The target was a winged helix-turn-helix transcriptional regulator from an Actinomycetes bacterium.

Target sequence (residues cited without a prefix): MGDPSRLRILELLRGEGELAVGDLVARLGLAQPKVSNHLACLRWCGFVASRREQRAVYYRIPDKRVVDMLGLAHALLEDNEEHVAACCRIEER

Starting antibody Fv (heavy chain H: and light chain L:, each numbered sequentially): VH: QVQLQQSGPELVRPGASVKISCKASGYDIRYSALNWVKQRPGQGLEWIGWIIIAYGTTKYNEKFKGKATLTVDKSSSTAFMQLSSLTSEDSAVYFCATTWHRALAYWGQGTTVTVSS VL: DIVMTQAAFSNPVTLGTSASISCRSSKSVLSSSGNNFLYWYLQRPGQSPQLLIYRASNRASGVPDRFSGSGSGTDFALRISRVEAEDVGVYYCGQGLEEPPTFGTGTKLELK

Predicted complex (target, then binder):
């Protein structure tokens, strides 16, 4: 889980439930081969499950513990929003 | 809990533009597709497009390309829709709504736009 | 675009009796996995739409069990048992199979 794109995929699936590869591509603005590669890694690690529907493969988070972990992380960030914003690093030149 | 707060009513002239807002609060709402929907009396509901607050990515209904422009201010978790070249056909109530399992699950209170000469 | 068709008015109903609202799509909204991407919304007077039913037959969180959805493919119905005064409003069906998502023009539920 070190790649920010994989975290973003999980966030989208948690928020919207189930998404096809094309839906993820549109939301992330990434090339489809990159999204497919991330999904393959996430599926291997057990963070997402897939199902085939006609011409599309749909992904979801099968384990509620992953959903709950993401929820806890976001709740902590919202509770500390002012402090998190104040911890901005110096922008690079 | 998810909350969507929209800006107040707008009275505008034909040919002008208007920009209305939808402020999002609550977990996950910034990472889901935030939809805009048009409702005219007796006309039902028309999907305009979506934007994702966290990423700024968009998708539009072909009918509204050139009419609607979706933007976001990530720091305030606020989405915007600008309607250009206004005509009487643009007078409507406009809603923002979040996507959940392909449904529009959580709706803002609506913003009435009235185009009047 | 998939066209969603609803009658503008339901038959008026007496409080405590049942009502049924129909929706027809111009194209099947049944996916190959067996899910009907059909949704029901209620807009009470002066309010925003509220999701009632997702995927044709599943009640959204907090929706009373007197609301039930049925149908498949192109023909769908929303049944309201034991109609209450708060059920008055306009009911929309919508489809989520294809973009753009599309909605019916709404059916107004009226009391006698």
């Amino acid at each position: 889980m070190g790649d920010p794109s994989r975290l973003r995929i999980l966030e989208l699936l948690r928020g919207e439930g189930e998404l096809a590869v094309g839906d993820l591509v549109a939301r992330l603005g990434l090339a489809q081969p990159k999204v497919s590669n991330h999904l393959a890694c996430l599926r291997w690690c057990g963070f997402v499950a897939s199902r085939r529907e006609q011409r599309a493969v749909y992904y979801r988070i099968p384990d509620k513990r992953v959903v709950d972990m993401l929820g806890l992380a976001h709740a902590l960030l919202e509770d500390n929003e002012e402090h998190v914003a104040a911890c901005c690093r110096i922008e690079e030149r | 809990q998810v909350q969507l707060q929209q800006s107040g009513p707008e009275l505008v002239r034909p040919g002008a533009s208007v920009k209305i807002s939808c402020k999002a609060s609550g977990y996950d709402i910034r990472y889901s597709a935030l939809n805009w929907v048009k409702q005219r009396p007796g006309q039902g509901l028309e999907w305009i497009g979506w934007i994702i607050i966290a990423y700024g990515t968009t998708k539009y209904n072909e009918k509204f390309k050139g009419k609607a422009t979706l933007t976001v201010d990530k720091s305030s978790s606020t989405a915007f829709m600008q309607l250009s070249s206004l005509t009487s056909e643009d007078s409507a109530v406009y809603f923002c709504a979040t996507t959940w399992h392909r449904a529009l699950a959580y709706w803002g209170q609506g913003t009435t736009v009235t185009v009047s000469s | 675009d998939i066209v969603m068709t609803q009658a503008a008015f339901s038959n008026p109903v007496t409080l405590g009796t049942s009502a049924s609202i129909s929706c027809r799509s111009s194209k099947s909204v049944l996916s190959s996995s067996g899910n009907n991407f059909l949704y029901w919304y209620l807009q009470r007077p002066g309010q925003s739409p509220q999701l009632l039913i997702y995927r044709a037959s599943n009640r959204a969180s907090g929706v009373p069990d007197r609301f039930s959805g049925s149908g498949s493919g192109t023909d769908f119905a929303l049944r309201i048992s034991r109609v209450e005064a708060e059920d008055v409003g306009v009911y929309y069906c919508g489809q989520g199979l294809e973009e753009p998502p599309t909605f019916g023009t709404g059916t107004k539920l009226e009391l006698k």

All structures and binding effects described here came from computation, and none was measured.

## Variant 1

Substituting H:Tyr31 to Lys, H:Trp100 to Tyr and L:Ser31 to Asp weakened predicted binding. The substitutions added charges to CDR-H1 and CDR-L1 and reduced an aromatic ring in CDR-H3. Neither this variant nor the starting design could be placed reliably on the target, so contacts offered no explanation.

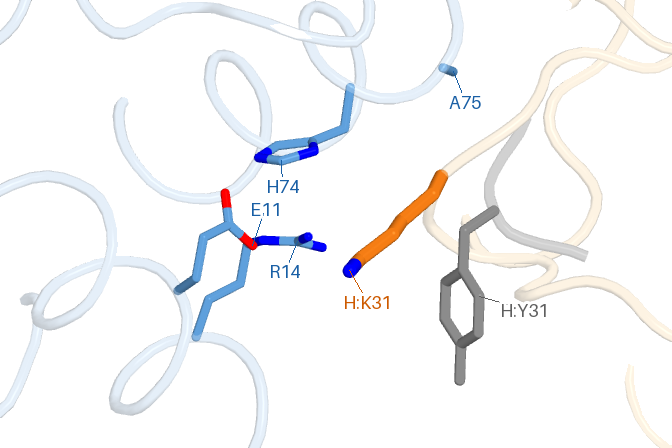
H:Tyr31 to Lys near Glu11, Arg14 and His74, with the old side chain in gray (overlaid on the new pose), the new one in orange and target residues in blue. In every panel, a dashed line is a polar contact in that particular model; the text follows the consensus of the predictions, so the two can differ.

## Variant 2

The combination of H:Tyr31 to Asn, H:Ala33 to Glu, H:Trp100 to Gly and L:Ser32 to Ala tended to worsen modelled binding. Removing two aromatic side chains may have cost packing surface, but the pose remained too uncertain to tell.

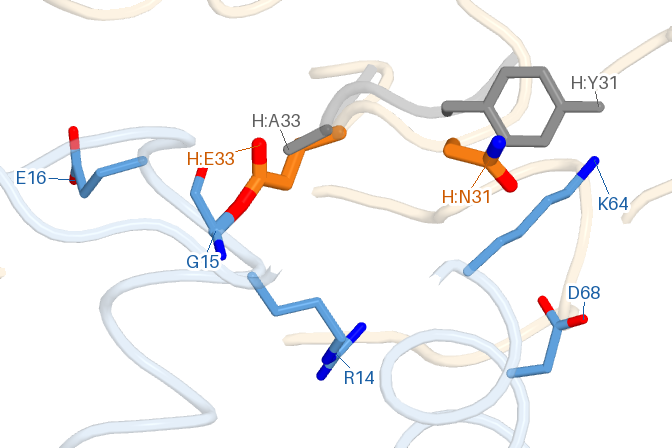
H:Tyr31 to Asn and H:Ala33 to Glu near Arg14, Gly15 and Glu16, with the old binder overlaid on the new pose.

## Variant 3

Carrying H:Gly26 to Asp, H:Trp50 to Tyr and L:Asn35 to Gly, the binder was impaired in predicted binding relative to the running best. Exchanging glycines can alter the flexibility of CDR-H1 and CDR-L1, and tyrosine offered a smaller ring in CDR-H2, but no dependable pose linked these changes to the target.

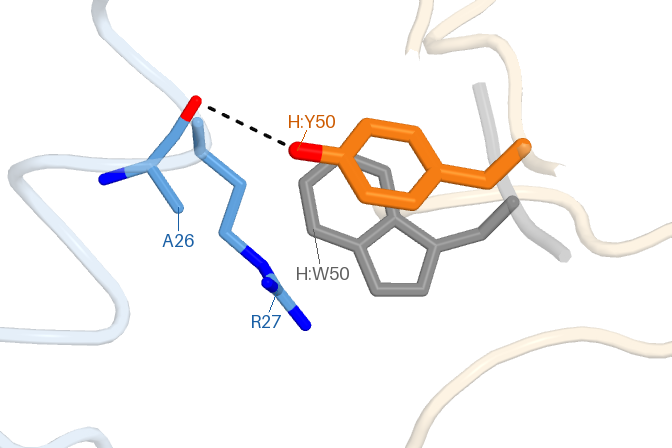
H:Trp50 to Tyr beside Ala26 and Arg27.

## Variant 4

For H:Tyr31 to Lys with H:His101 to Asn, the binding outlook was likely negative. Flexible or small polar side chains replaced rings in CDR-H1 and CDR-H3. As in variant 1, a design bearing the lysine found no well-defined position.

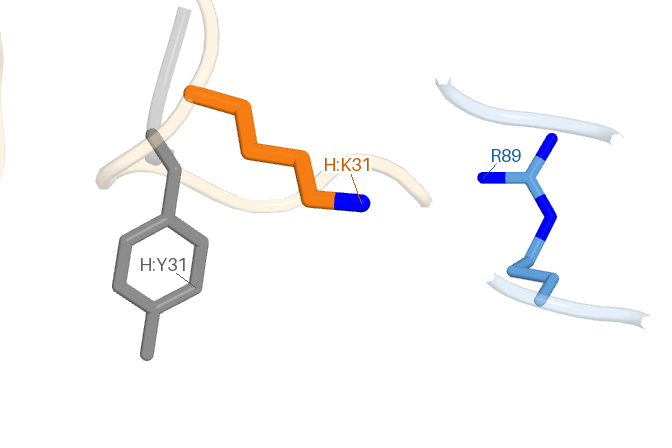
H:Tyr31 to Lys near Arg89, with the old binder overlaid on the new pose.

## Variant 5

The variant with H:Ile52 to Val and H:His101 to Gly was predicted to roughly preserve affinity. It shortened a hydrophobic side chain in CDR-H2 and removed an imidazole from CDR-H3. With the pose still unresolved, this said little about either position, and neither substitution was kept.

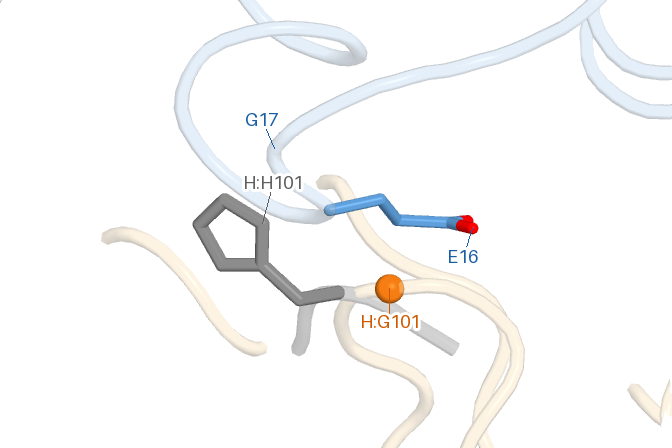
H:His101 to Gly beside Glu16 and Gly17.

## Variant 6

Together, H:Ser32 to Gly, H:Trp50 to His, H:Ile52 to Asp and L:Phe37 to Trp were computed to reduce affinity. CDR-H2 became considerably more polar while CDR-L1 gained bulk. No credible interface emerged from which to judge the individual changes.

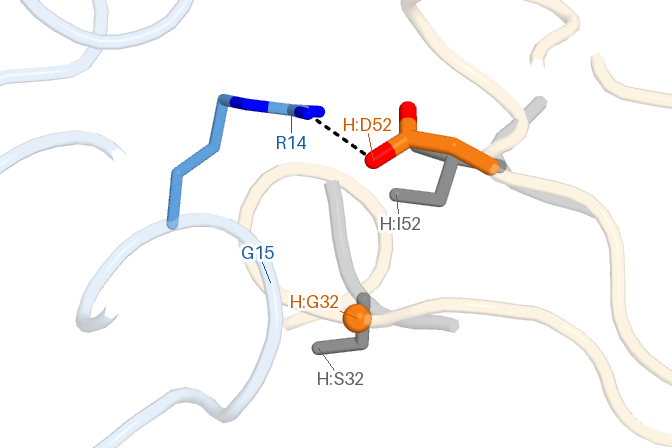
H:Ile52 to Asp and H:Ser32 to Gly near Arg14 and Gly15, with the old binder overlaid on the new pose.

## Variant 7

Introducing H:Tyr55 to Lys and H:Arg102 to Trp weakened predicted binding. In effect, a positive charge moved from CDR-H3 to CDR-H2 and an aromatic group moved the other way. The binder's placement stayed uncertain, leaving the decline unexplained.

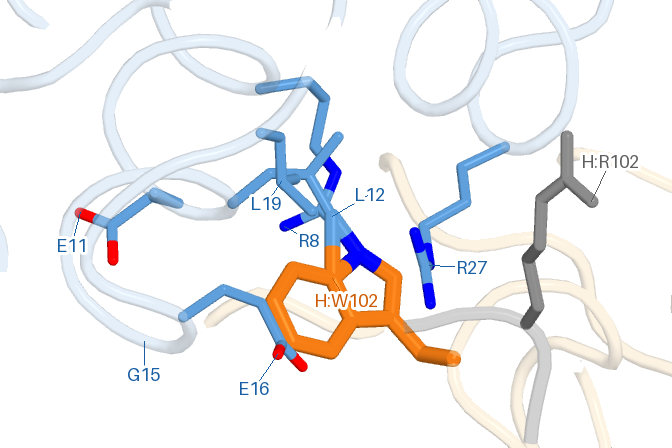
H:Arg102 to Trp near Leu12, Glu16 and Arg27, with the old binder overlaid on the new pose.

## Variant 8

The set H:Tyr27 to Pro, H:Ile52 to Pro and H:Arg102 to Ala tended to worsen modelled binding. Proline restricts the backbone and cannot donate an amide hydrogen bond, so it may have distorted CDR-H1 or CDR-H2, although no reliable pose supported that inference. The starting design remained the running best.

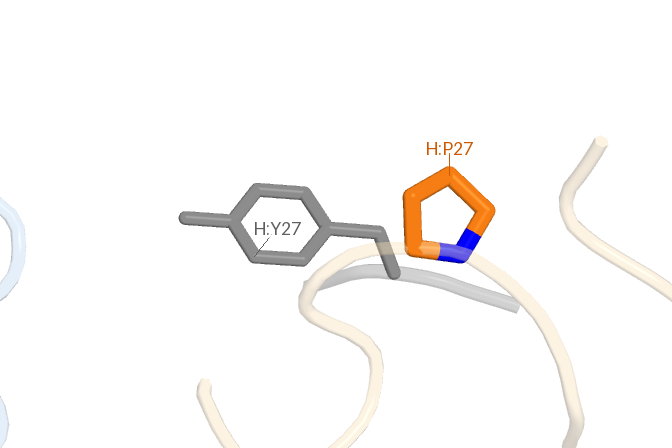
H:Tyr27 to Pro, with the old binder overlaid on the new pose and no target residue close enough to draw.

## Variant 9

With H:Ser32 to Gln, H:Trp100 to Tyr and L:Phe37 to Tyr, the binder was improved in predicted binding, and a defined pose appeared for the first time. H:Gln32 in CDR-H1 hydrogen-bonded to the backbone of Gly15, and both it and H:Tyr100 in CDR-H3 lay against Gly15 and Glu16 at the end of a target helix. Because glycine has no side chain, it leaves the backbone open to such an approach.

In CDR-L1, L:Tyr37 rested on Glu53 and hydrogen-bonded to the strand residues Arg51 and Glu53, using a hydroxyl that phenylalanine lacked. These polar contacts plausibly helped fix the orientation, though no substitution was tested alone. All three were carried forward.

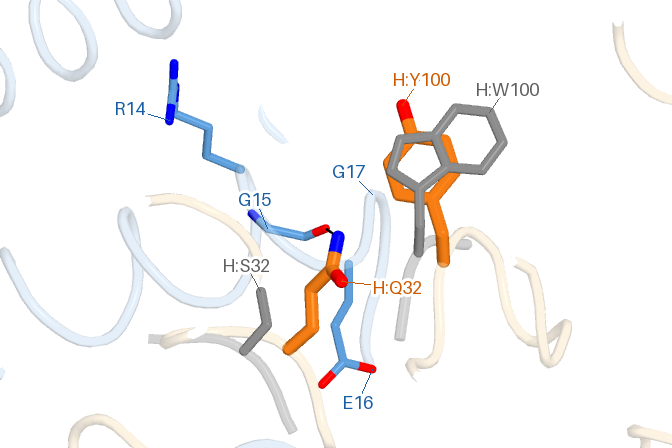
H:Ser32 to Gln and H:Trp100 to Tyr beside Arg14, Gly15, Glu16 and Gly17.

## Variant 10

The outlook for H:Tyr27 to Arg, H:Tyr55 to Ser and L:Ser33 to Ala was for binding to stay about the same. Arginine lay against His74 as H:Tyr27 had. H:Tyr55 had covered Arg8 and Leu12 and hydrogen-bonded to Glu11 and the Arg8 backbone, whereas serine bonded to the backbone of Ala26. L:Ala33 touched Arg51 but could not keep the serine's hydrogen bonds to Arg51 and Glu53.

The pose also shifted. H:Asp28 switched its salt bridge from Arg14 to Arg8, H:Tyr31 moved from Glu11 to Arg8, H:Thr57 met Ala26, and H:Gln32 lost its bond to Gly15. Gains and losses apparently balanced, and the running best was unchanged.

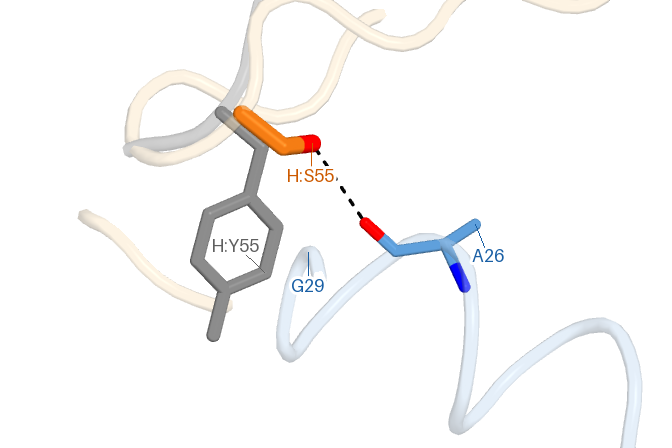
H:Tyr55 to Ser near Ala26 and Gly29, with the old binder overlaid on the new pose.

## Variant 11

The pair H:Tyr31 to Phe and H:Ala33 to Phe was predicted to lower affinity sharply, and the defined pose was lost. H:Tyr31 had packed against Glu11 and His74, while the backbone of H:Ala33 had hydrogen-bonded to Glu16. A phenyl ring at H:33 may have crowded that close approach, although the missing hydroxyl at H:31 could also have contributed. Neither was retained.

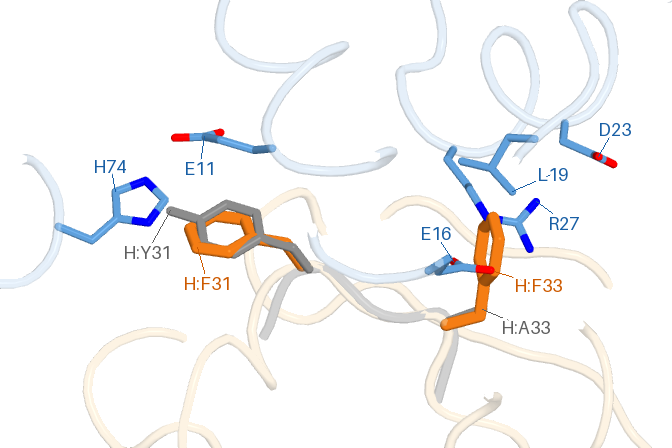
H:Tyr31 to Phe and H:Ala33 to Phe near Glu11, Glu16 and His74, with the variant overlaid on the earlier pose.

## Variant 12

As a group, H:Asp28 to Ser, H:Tyr31 to Lys, H:His101 to Asn and L:Ser31 to Asp were computed to enhance affinity. H:Ser28 traded a salt bridge with Arg14 for hydrogen bonds to Arg14 and His74. H:Lys31 gave up the tyrosine's contact with His74 but still lay along Glu11, now forming a salt bridge with it. H:Asn101 preserved the backbone-to-backbone bond with Glu16 and replaced packing on Gly17 with a hydrogen bond to the Glu18 backbone. L:Asp31 gained a salt bridge with Arg51, although it faced the like charge of Glu53, to which serine had hydrogen-bonded.

Elsewhere, H:Arg30 paired with Glu81, H:Tyr27 reached Leu77 and H:Tyr100 extended onto Gly17, while H:Gln32 and H:Tyr55 lost their hydrogen bonds to the helix spanning Arg8 to Gly15. Better charge pairing probably outweighed these losses. H:Lys31, H:Asn101 and L:Asp31 had appeared in the poorer variants 1 or 4, suggesting that their value depended on the surrounding residues. All four substitutions were carried forward.

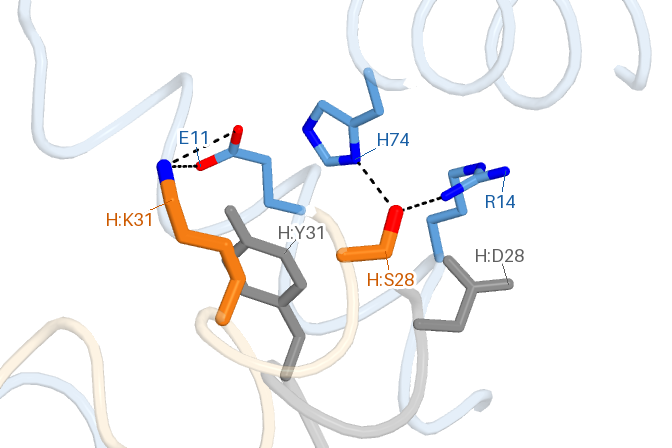
H:Tyr31 to Lys and H:Asp28 to Ser beside Glu11, Arg14 and His74.

## Variant 13

Substituting H:Ala33 to Ser and H:Thr99 to Ser strengthened predicted binding. H:Ser33 retained the backbone hydrogen bond to Glu16 and added one from its hydroxyl, a compact donor well suited to a carboxylate. In CDR-H3, H:Thr99 had packed against Glu16, whereas serine only grazed Gly15 and Glu16. The added bond was the likelier source of the gain, though removing the threonine methyl may also have made room. Both entered the running best.

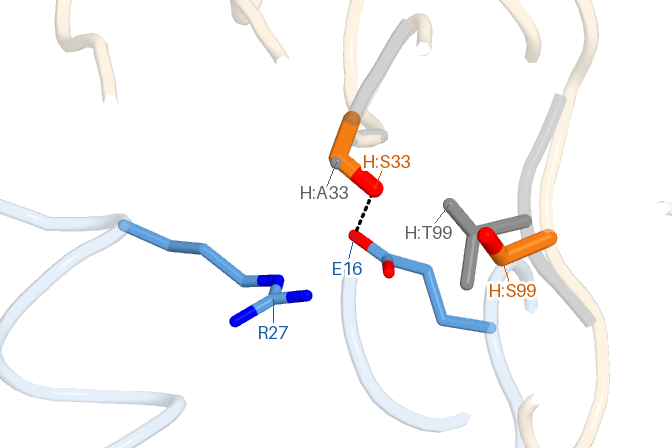
H:Ala33 to Ser and H:Thr99 to Ser near Glu16 and Arg27.

## Variant 14

The combination of H:Trp50 to Val, H:Tyr55 to Phe, L:Asn35 to Gly and L:Leu97 to Ser greatly worsened modelled binding and left no reliable pose. H:Trp50 had covered Ala26 and Arg27 on a target helix, and H:Tyr55 had lain against Arg8 and Leu28. L:Asn35 had only brushed Arg51, and L:Leu97 in CDR-L3 had made no consistent contact. Losing the broad indole surface seemed the most likely cause, although glycine could also have loosened CDR-L1. The variant was discarded.

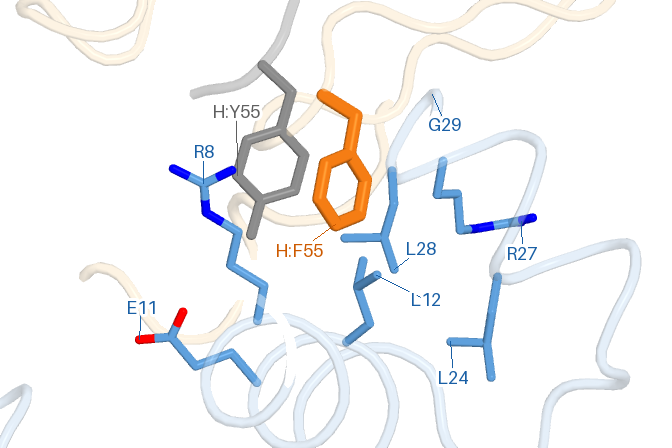
H:Tyr55 to Phe near Arg8, Leu12 and Leu28, with the variant overlaid on the earlier pose.

## Variant 15

Carrying H:Gly26 to Lys, H:Ser99 to Lys, L:Asp31 to Tyr and L:Asn35 to Asp, the binder was severely impaired in predicted binding. H:Lys26, like the glycine, scarcely reached Glu78. H:Lys99 replaced slight contact with Gly15 and Glu16 by placing a positive charge near Arg27. L:Tyr31 still packed against Glu53 and removed the like-charge pairing there, while the salt bridge with Arg51 passed to L:Asp35.

H:Ser28 lost its bonds to Arg14 and His74, and H:Tyr100 left Glu16. New hydrogen bonds from the H:Tyr27 backbone to Glu78 and from L:Tyr37 to Glu18 did not compensate. Bulk and repulsion at H:99 offered a plausible explanation, and the running best stood.

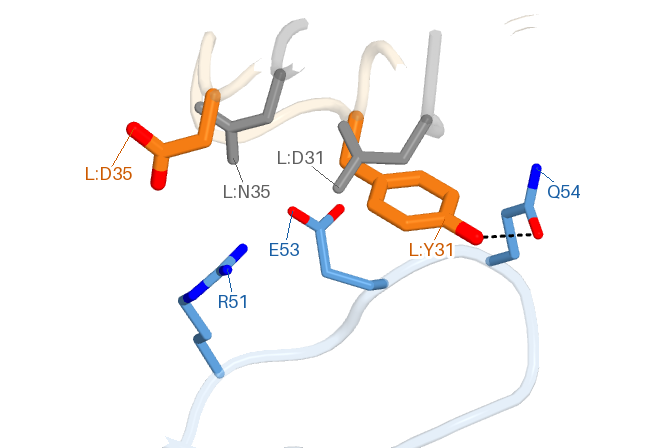
L:Asp31 to Tyr and L:Asn35 to Asp beside Arg51, Glu53 and Gln54.

## Variant 16

For H:Lys31 to Tyr, H:Gln32 to Ser, H:Asn101 to His and L:Asp31 to Ser, the binding outlook was strongly negative. These reversions to the starting residues removed the side chains that had paired with Glu11 and Arg51, packed against Gly15 and Glu16, and bonded to the Glu18 backbone. The binder no longer settled into a defined position. Variant 9 had done so with three of these four original residues, which cast suspicion on the loss of H:Gln32, though other differences prevented a firm attribution. The reversions were dropped.

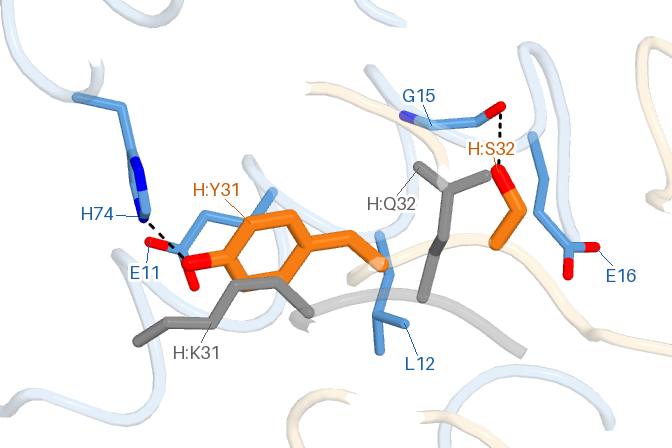
H:Lys31 to Tyr and H:Gln32 to Ser near Glu11, Gly15, Glu16 and His74.

## Variant 17

The variant with H:Thr57 to Asn and L:Leu97 to Tyr was predicted to lower affinity. In CDR-H2, asparagine kept the threonine's packing and backbone hydrogen bond at Arg27 and added a bond to the Leu28 backbone. L:Tyr97 just reached Glu53 and Gln54, where leucine had made no lasting contact. The contacts did not account for the decline, and neither substitution was kept.

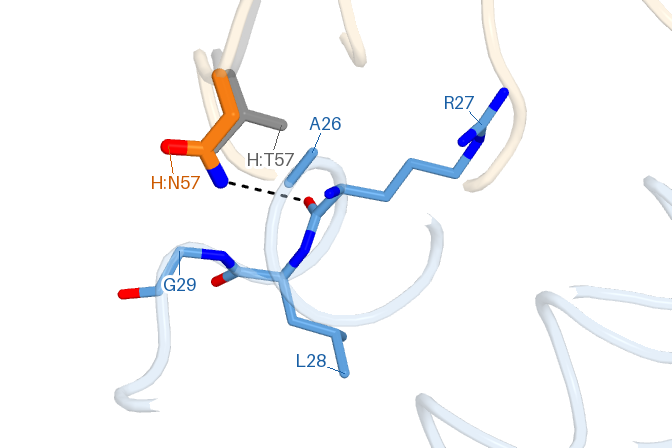
H:Thr57 to Asn beside Ala26, Arg27, Leu28 and Gly29.

## Variant 18

Together, H:Tyr55 to Lys, H:Ser99 to Asp, H:Arg102 to Ala and L:Arg55 to Phe were computed to reduce affinity greatly, and the pose became indeterminate. H:Arg102 had packed against and hydrogen-bonded to Tyr58, and L:Arg55 in CDR-L2 had formed a salt bridge with Glu18. Neither replacement could reproduce those polar interactions. In the earlier pose, H:Lys55 would also have sat near Arg8 and H:Asp99 near Glu16, both like-charge pairings. Any of these changes could have contributed, and none was adopted.

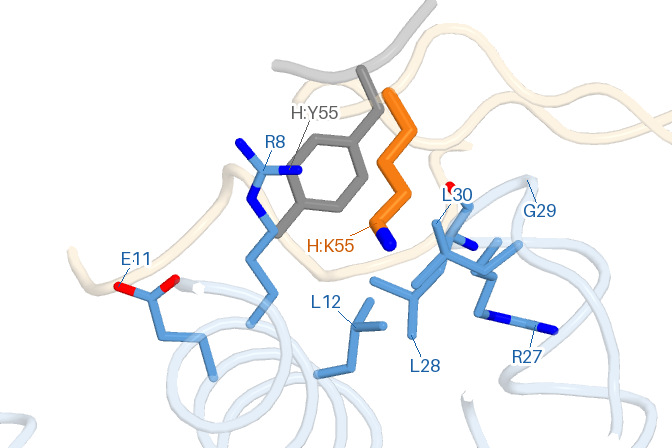
H:Tyr55 to Lys near Arg8, Arg27 and Leu28, with the variant overlaid on the earlier pose.

## The final design and the target's preferences

The best design overall was variant 13, which accumulated the substitutions of variants 9, 12 and 13. Its predicted binding was far better than that of the starting design, and its interface was modelled with moderate confidence.

Final sequence: VH: QVQLQQSGPELVRPGASVKISCKASGYSIRKQSLNWVKQRPGQGLEWIGWIIIAYGTTKYNEKFKGKATLTVDKSSSTAFMQLSSLTSEDSAVYFCATSYNRALAYWGQGTTVTVSS VL: DIVMTQAAFSNPVTLGTSASISCRSSKSVLDSSGNNYLYWYLQRPGQSPQLLIYRASNRASGVPDRFSGSGSGTDFALRISRVEAEDVGVYYCGQGLEEPPTFGTGTKLELK

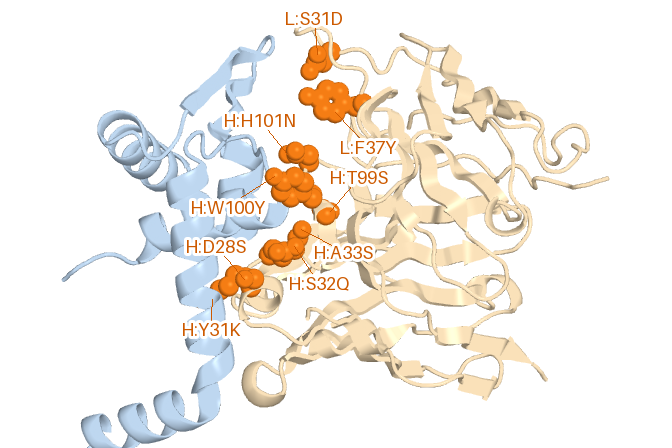
The final complex, with the target in pale blue, the binder in pale orange and the side chains that differ from the start as orange spheres.

The predictions favored an interface centered on Gly15 to Glu18, with glutamine at H:32 and tyrosine at H:100 for packing, a small hydrogen-bond donor at H:33 for Glu16, and asparagine at H:101 for the target backbone. Around this center they favored complementary charges: H:Lys31 for Glu11, H:Arg30 for Glu81, L:Arg55 for Glu18 and L:Asp31 for Arg51. Hydroxyls at L:33 and L:37 also engaged Arg51, H:Ser28 linked Arg14 and His74, and H:Arg102 held Tyr58. Broader packing came from H:Tyr27 on the His74 helix, from H:Trp50, H:Ile52 and H:Thr57 around Arg27, and from H:Tyr55 on Arg8 and Leu28, although variants lacking these tyrosines did not always fare worse.

Because substitutions were always tested in groups, these preferences remained inferences. The predictions argued against bulk at H:33, either charge at H:99 between Glu16 and Arg27, a small residue in place of H:Trp50, and removal of the arginines facing Tyr58 and Glu18.